Interviewer: How does a small protein grip a surface where greasy and aromatic side chains lie among acidic ones? That is the problem this site on a Paenibacillus DUF2691 domain-containing protein poses for an 82-residue minibinder.

The target sequence, possibly a single domain, is: MRGISFEIPNEYGKWLPNILKPIDCKEYNWIIGAGEEYKLQDNDLVSLFPDDVDILKGKELLQFIDTTEPQYIIFADLKAFPLESNLLEIDSYEDFLISDCELILLIVDSVYTSLYCKDVETLNELYANASSLNVDSLTYITDDNNFSKKLKVR

The starting binder is: RRLRFRDPKDYSQFKKKAKGYSPEFLKELLAIFEKTRKKLAKASSSEESDKIYFKFLKEVIDLNLKYKVKPRRRLYLEFFEQ

A model of the two together, with the target as the first chain:
């Protein structure tokens, strides 16, 4: 059991906080990969994160994503590391396994969403949460169905 | 991130890779690209370019929603990032 995948609706919404609801984000430092994450502020599209962000504490991540404004997430690459761990760049599932990283969230082309998580109980909570979010094609990612995928959005 | 537009011959290559779009959607999409290219050519600062870019993004997002088209953002990036 490696993770879950699903398709979110192509629409504005509270996507990052809703997808990550089971996760206590404050327990982690987050590496923010090159993405395209936006929100609507008074009918204007603006960036969700500050320019040139690469690492956020969990409290900082929540300040940016836990808002009332609708979001539109074209690409997202969020990787959670325990607070006292070494931050490493992760390209493959094998890199993920040997690293201290506990969770990876990838969103591609506004719709295609994957979550990788080492803790099976947490992964089951993410699955149950996703099933409540009006998503399509929700399934587990296993050793048998996830060959050769990069764990980066770009 | 600054938007880089290519000249009109790149639109022909984009059309080849954009198979599956309806003619109506493609016409409106290319009109947004051309309008944005002209505005960026006249932009006098990075701040002005950024405003034009975010407006462009919103117009493309809203066009996809209007036509209920699956997003193919990687295709746009391939076209403009080559």
């Amino acid at each position: 059991m490696r993770g879950i995948s699903f398709e979110i609706p192509n629409e504005y919404g509270k996507w990052l906080p809703n997808i990550l609801k089971p996760i206590d984000c404050k327990e982690y430092n987050w590496i923010i990969g090159a993405g395209e994450e936006y929100k609507l502020q008074d009918n204007d599209l603006v960036s969700l994160f500050p320019d040139d962000v690469d690492i956020l504490k969990g409290k900082e991540l929540l300040q940016f994503i836990d808002t009332t404004e609708p979001q539109y997430i074209i690409f997202a690459d969020l990787k959670a590391f325990p607070l006292e761990s070494n931050l490493l760049e992760i390209d493959s599932y094998e890199d993920f396994l040997i690293s201290d990283c506990e969770l990876i969230l990838l969103i591609v082309d506004s719709v295609y969403t994957s979550l990788y998580c080492k803790d099976v109980e947490t992964l089951n909570e993410l699955y149950a949460n996703a099933s409540s979010l009006n998503v399509d094609s929700l399934t587990y990612i296993t050793d048998d169905n996830n060959f050769s995928k990069k764990l980066k959005v770009r | 991130r600054r938007l880089r537009f290519r000249d009109p011959k790149d639109y022909s290559q984009f059309k080849k890779k954009a198979k599956g779009y309806s003619p109506e959607f493609l016409k409106e999409l290319l009109a947004i690209f051309e309008k944005t290219r002209k505005k960026l050519a006249k932009a006098s600062s990075s701040e002005e370019s950024d405003k034009i870019y975010f407006k462009f993004l919103k117009e493309v997002i809203d066009l996809n929603l209007k036509y209920k088209v699956k997003p193919r953002r990687r295709l746009y990036l391939e076209f403009f990032e080559q």

Designer: It has to cover nonpolar patches while accommodating the charges beside them. Every structure and outcome here is a computed prediction rather than a measurement. We compare each mutant with the parent sequence, the best design so far.

Interviewer: Is changing the binder's lysine 58 to valine an upgrade or a downgrade?

Designer: A large predicted downgrade. Lys58, in helix 3, lies against the target's Leu40, Asn43 and Leu45, and with valine the binder cannot be placed reliably. A short, branched side chain probably lacks the reach, and it suits helices less well.

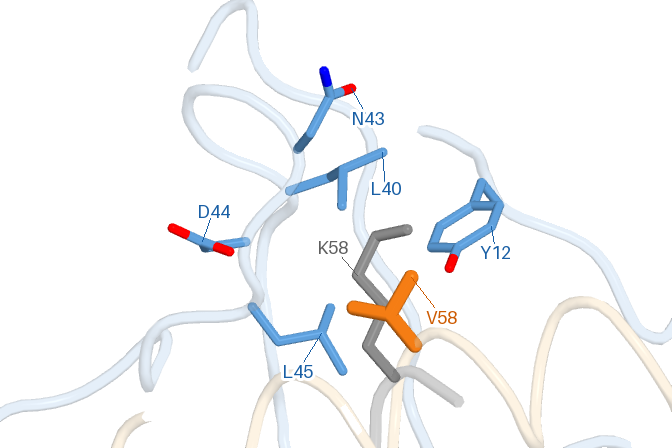
Lysine 58 to valine near target Leu40, Asn43 and Leu45, with the old side chain gray, the new one orange and target residues blue. Dashes in these pictures mark polar contacts in a single prediction; the discussion ignores those that don't recur across predictions.

Interviewer: Is binding lost with phenylalanine 54 to tryptophan plus lysine 58 to valine?

Designer: Yes, predicted binding falls steeply. Phe54, in helix 3, normally covers target Tyr38 and Leu45, but again no convincing arrangement emerges. Val58 does that alone, so tryptophan's own effect is unknown.

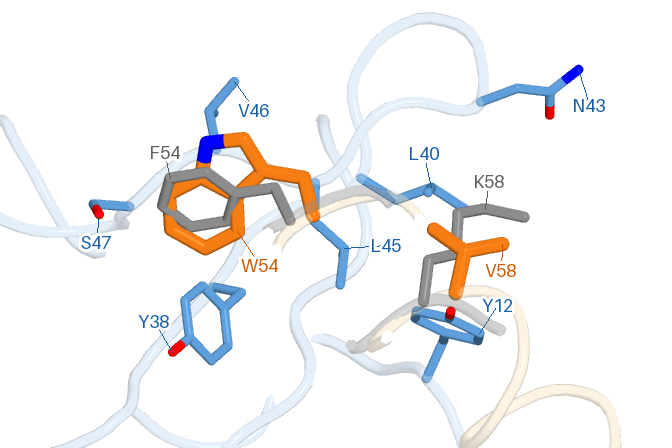
Phenylalanine 54 to tryptophan and lysine 58 to valine, near target Tyr38, Leu40 and Leu45.

Interviewer: If arginine 73 to aspartate were the only difference, would binding stay the same?

Designer: No, it is predicted to increase, and this becomes the parent sequence. Arg73, in helix 4, forms a salt bridge with target Glu36, touches Ile74 and Phe75, and makes a backbone hydrogen bond to Asp109. Asp73 keeps none of these, but binder Arg74 takes over target Glu36 and Ile74, while binder Arg72 meets target Asp109. That rearrangement may outweigh contacts lost here and elsewhere.

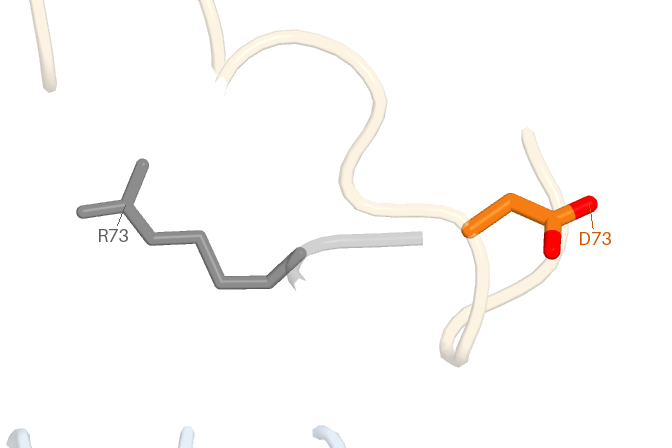
Arginine 73 to aspartate, with the old binder laid onto the new pose.

Interviewer: How would the binder fare with leucine 57 to isoleucine and aspartate 73 to tryptophan?

Designer: Better, by prediction, and both carry forward. In helix 3, Ile57 keeps target Tyr38 and Leu45 and adds Ile74. Trp73 rests against target Tyr72, Ile74 and Asp109, hydrogen-bonding to Tyr72 and, through its backbone, Asp109. A broad ring with a polar NH plausibly suits that mixed patch. The binder also shifts, pairing its Tyr53 with target Glu36 and its Lys70 with target Glu7, so neither replacement earns sole credit.

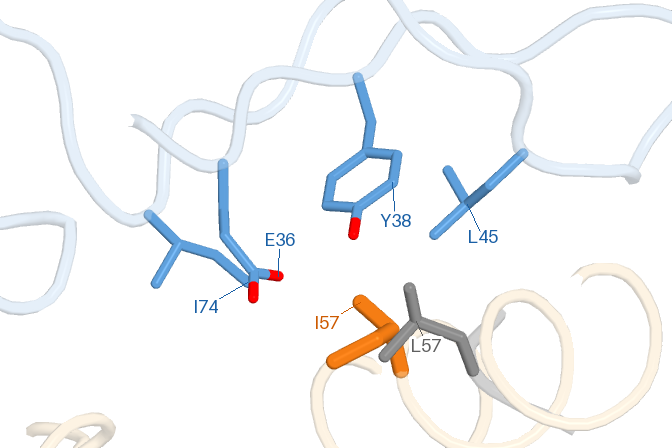
Leucine 57 to isoleucine, near target Tyr38, Leu45 and Ile74.

Interviewer: Is tyrosine 21 to aspartate with phenylalanine 54 to lysine a step up or down?

Designer: Neither; the prediction is a sideways move, and the parent sequence stays. Loop position 21 is off the interface either way. Lys54 retains target Tyr38 and Leu45, trading contact with Val46 for a hydrogen bond to Ser47.

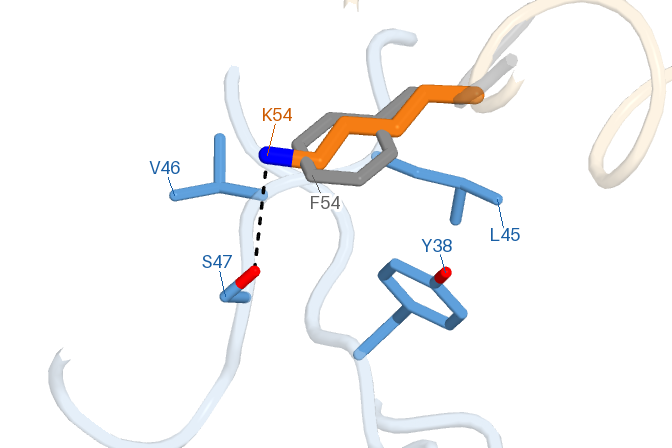
Phenylalanine 54 to lysine, near target Tyr38, Leu45, Val46 and Ser47.

Interviewer: Is binding lost with leucine 26 to isoleucine and phenylalanine 54 to lysine?

Designer: No, modelled binding improves, and both enter the parent sequence. Lys54 makes the same trade, its carbon chain presumably standing in for the ring. Position 26, in helix 2, has no lasting target contact before or after, so the contacts don't explain why this pairing does better than the previous one.

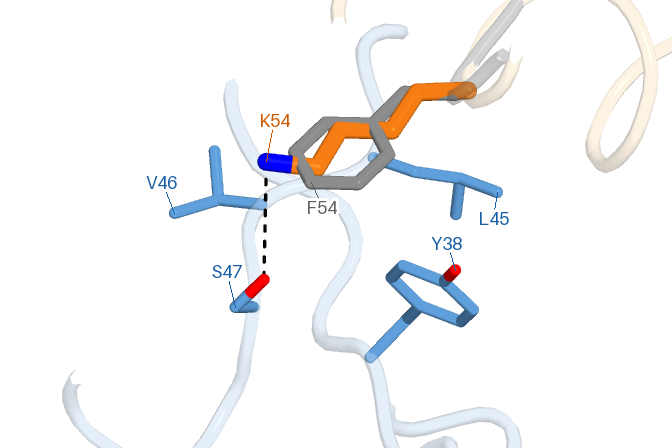
Phenylalanine 54 to lysine, beside target Tyr38, Leu45, Val46 and Ser47.

Interviewer: With only arginine 6 to lysine, would binding remain the same?

Designer: Yes, it is expected to. This loop position stays positive and off the interface, and the replacement isn't kept.

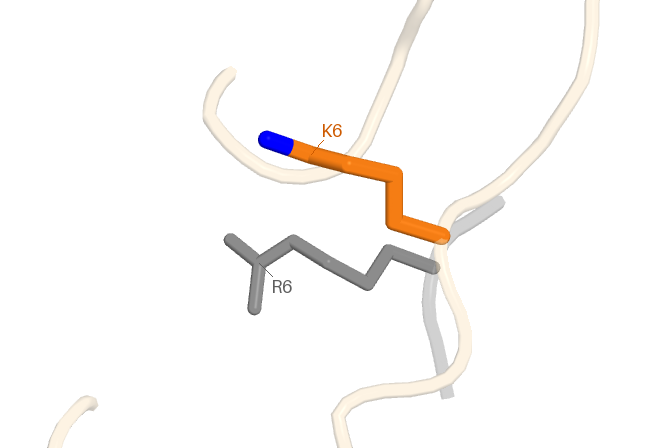
Arginine 6 to lysine, with no target residue close enough to draw.

Interviewer: Were the binder to carry lysine 27 to aspartate and lysine 68 to glycine, how would it fare?

Designer: On par with the parent sequence, by prediction, so neither is kept. Position 27 in helix 2 and position 68 in a loop don't engage the target in either form.

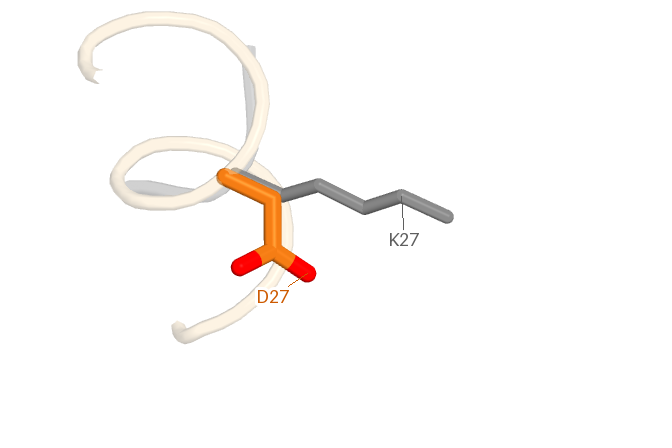
Lysine 27 to aspartate, with no target residue nearby.

Interviewer: Upgrade or downgrade for asparagine 64 to aspartate with lysine 70 to arginine?

Designer: Neither, as computed, and both are set aside. Position 64, in helix 3, still just grazes target Asn10. In the loop, Arg70 preserves the salt bridge to target Glu7 and adds a hydrogen bond to Tyr112, without evident benefit.

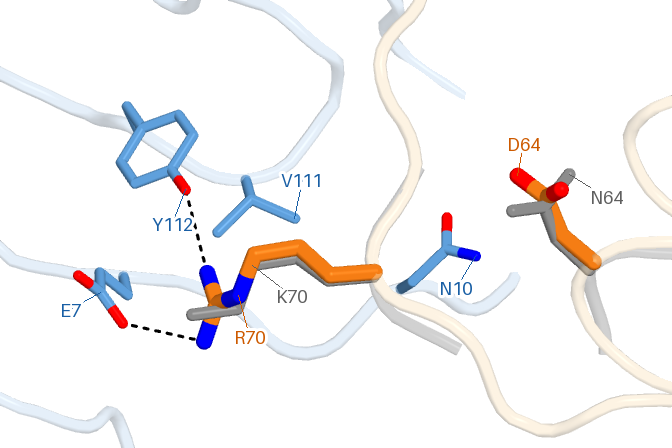
Lysine 70 to arginine and asparagine 64 to aspartate, near target Glu7, Asn10 and Tyr112.

Interviewer: Does lysine 15 to valine cost any binding?

Designer: No, predicted binding is preserved. Neither side chain holds onto the target from this helix 1 position, and the parent sequence stands.

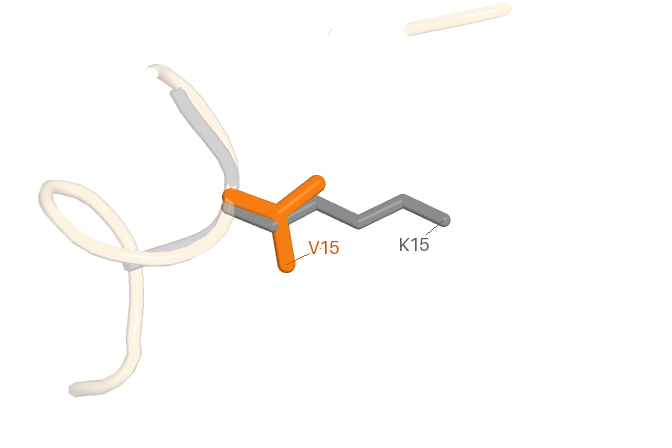
Lysine 15 to valine, with no target residue in view.

Interviewer: Would binding be unchanged by leucine 65 to lysine plus lysine 70 to glycine?

Designer: No, it is predicted to decrease, so both are dropped. Leu65, in helix 3, leans on target Tyr12, which lysine only brushes. Gly70 forfeits the salt bridge to target Glu7, and binder Arg1 comes near the similarly charged target Arg154. Any of these could contribute.

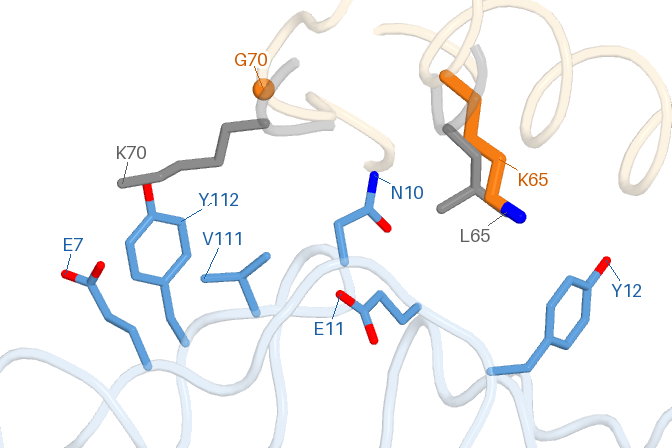
Leucine 65 to lysine and lysine 70 to glycine, near target Glu7 and Tyr12.

Interviewer: How would a mutant with tyrosine 53 to glutamate compare?

Designer: Worse, in the prediction, so tyrosine stays. From helix 3, Tyr53 both lies against target Glu36 and hydrogen-bonds to it. Glutamate does neither, probably because it replaces a hydrogen-bond donor with a negative charge facing another acid.

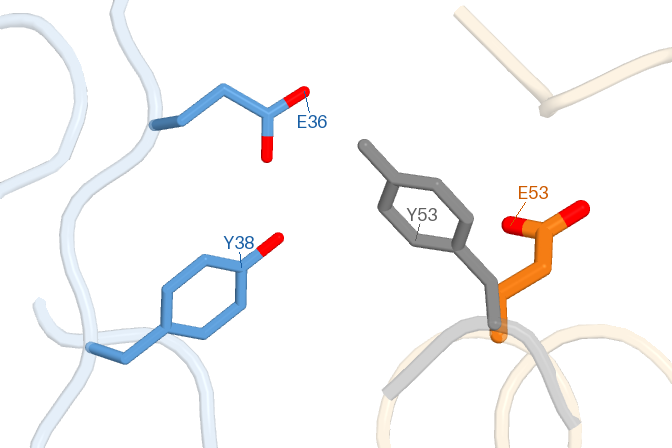
Tyrosine 53 to glutamate, near target Glu36 and Tyr38.

Interviewer: Is glutamate 34 to aspartate an upgrade or a downgrade?

Designer: A predicted sideways move, which isn't carried forward. It shortens a helix 2 acid that has no stable target partner at either length.

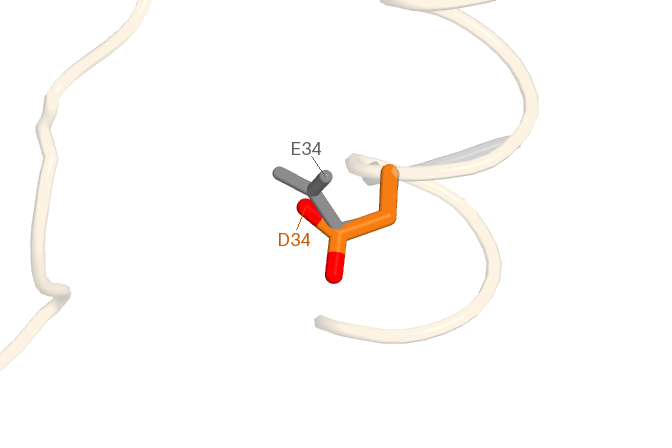
Glutamate 34 to aspartate, with no target residue nearby.

Interviewer: Is binding lost with asparagine 64 to threonine?

Designer: No, modelled binding holds, and the parent sequence is unchanged. Thr64 turns a glancing contact with target Asn10 into a hydrogen bond, while target Leu45 gains binder Ile61 and loses binder Lys54. The new bond may merely replace one with water.

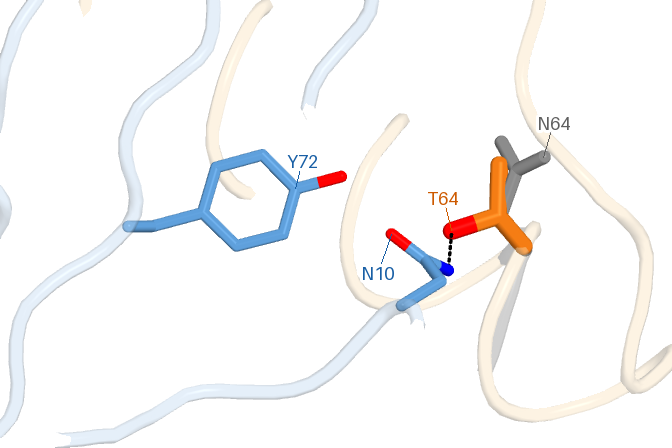
Asparagine 64 to threonine, near target Asn10 and Tyr72.

Interviewer: If arginine 72 to lysine and tryptophan 73 to phenylalanine were the only differences, would binding stay level?

Designer: No, it is expected to fall, and neither is kept. Binder loop position 72 skims target Asp109 either way. Phe73 touches target Ile74 and Phe75 but loses the hydrogen bonds that Trp73 makes in the parent sequence to target Tyr72 and Ser110. Its ring has no donor, which may be the cost.

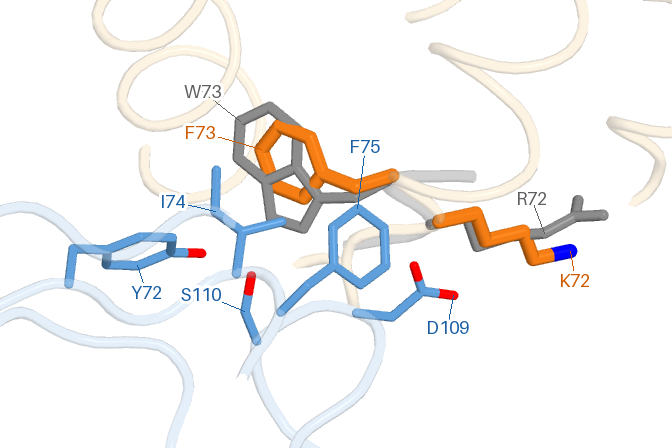
Tryptophan 73 to phenylalanine and arginine 72 to lysine, near target Tyr72, Ile74 and Asp109.

Interviewer: How would the binder fare with isoleucine 57 to methionine and arginine 74 to glutamate?

Designer: It is predicted to do worse, so both are discarded. Met57 keeps target Ile74 but loses Tyr38 and Leu45. In helix 4, Glu74 gives up arginine's hydrogen bond to the backbone of target Val153 and puts negative charge beside Asp109. Poorer packing and repulsion are both plausible causes.

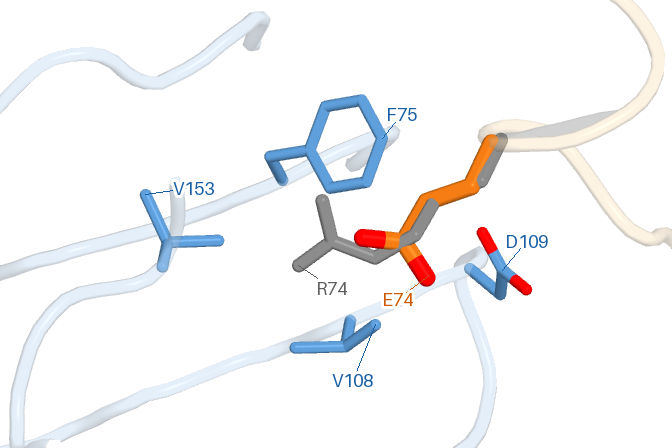
Arginine 74 to glutamate, near target Phe75, Asp109 and Val153.

Interviewer: Is arginine 72 to asparagine with tryptophan 73 to threonine a step up or down?

Designer: A large predicted step down, leaving the parent sequence in place. Asn72 loses a faint contact with target Asp109. Thr73 reaches target Phe75 and Asp109 but abandons Tyr72 and Ile74, and the binder's Ile57 and Arg74 lose packing too. Threonine may be too small to support this region.

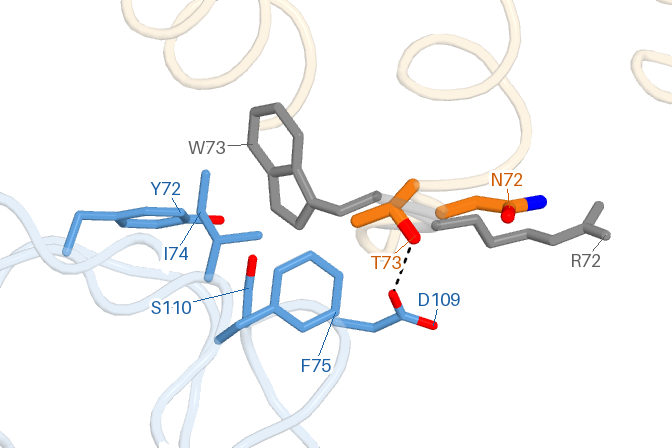
Tryptophan 73 to threonine and arginine 72 to asparagine, near target Tyr72, Phe75 and Asp109.

Interviewer: Does binding decline with lysine 54 to arginine?

Designer: No, it is preserved in the prediction, and lysine stays. Arg54 still meets target Tyr38, exchanging the Leu45 packing and Ser47 hydrogen bond for a bond to Leu45's backbone. Either long, positive side chain seems to serve.

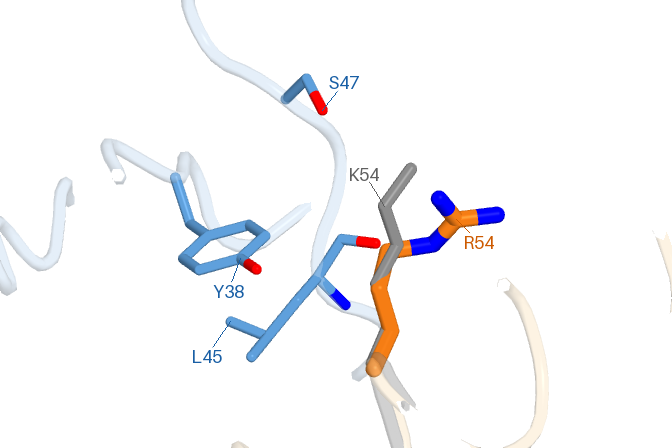
Lysine 54 to arginine, near target Tyr38, Leu45 and Ser47.

Interviewer: Would binding remain the same with tryptophan 73 to phenylalanine and leucine 77 to phenylalanine?

Designer: No, computed binding decreases, and neither is adopted. In helix 4, Phe77 settles against target Glu36 and Phe75, which leucine hardly reaches. But Phe73 again lacks the hydrogen bonds to target Tyr72 and Ser110, while binder Ile57 loses target Ile74 and binder Arg74 loses target Val153. Losing tryptophan is a recurring suspect, though no mutant isolates it.

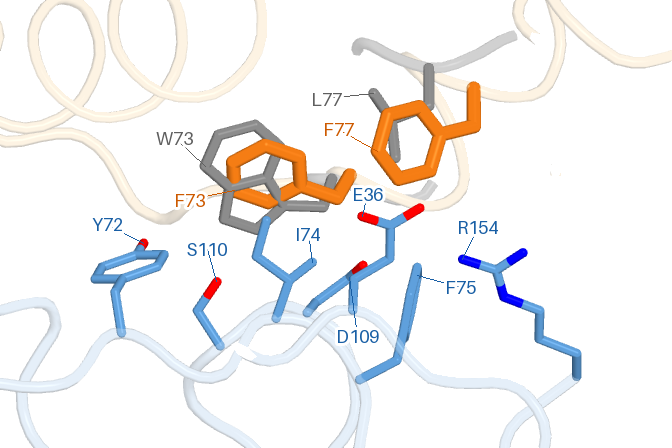
Tryptophan 73 to phenylalanine and leucine 77 to phenylalanine, near target Glu36, Tyr72 and Phe75.

Interviewer: Which design is best overall?

Designer: The one carrying leucine 26 to isoleucine, phenylalanine 54 to lysine, leucine 57 to isoleucine and arginine 73 to tryptophan. It is predicted to bind far better than the start, with a confidently modelled interface.

Its sequence is: RRLRFRDPKDYSQFKKKAKGYSPEFIKELLAIFEKTRKKLAKASSSEESDKIYKKFIKEVIDLNLKYKVKPRWRLYLEFFEQ

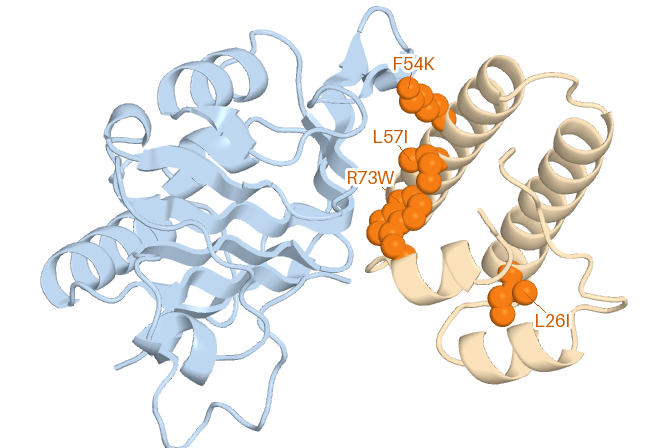
The final complex, with the target pale blue, the binder pale orange and side chains that differ from the start as orange spheres.

Interviewer: What does this target want from a binder?

Designer: In helix 3, the predictions favor side chains that cover the target's Tyr38, Leu40 and Leu45: Ile57, together with long residues with polar tips at 54 and 58. Nonpolar Ile61 and Leu65 cover target Tyr12. They also favor partners for the target's acids, with Tyr53 at Glu36 and lysine or arginine at binder position 70 facing Glu7. In helix 4, they favor tryptophan at 73, combining bulk with hydrogen bonding, and Arg74 beside target Asp109.

They argue against valine at 58 and glutamate at 53. Less directly, since these come in paired replacements, they discourage trading Trp73 for phenylalanine or threonine, placing an acid at 74, or stripping the contacts at 65 and 70. Replacements away from the interface mostly leave predicted binding where it is.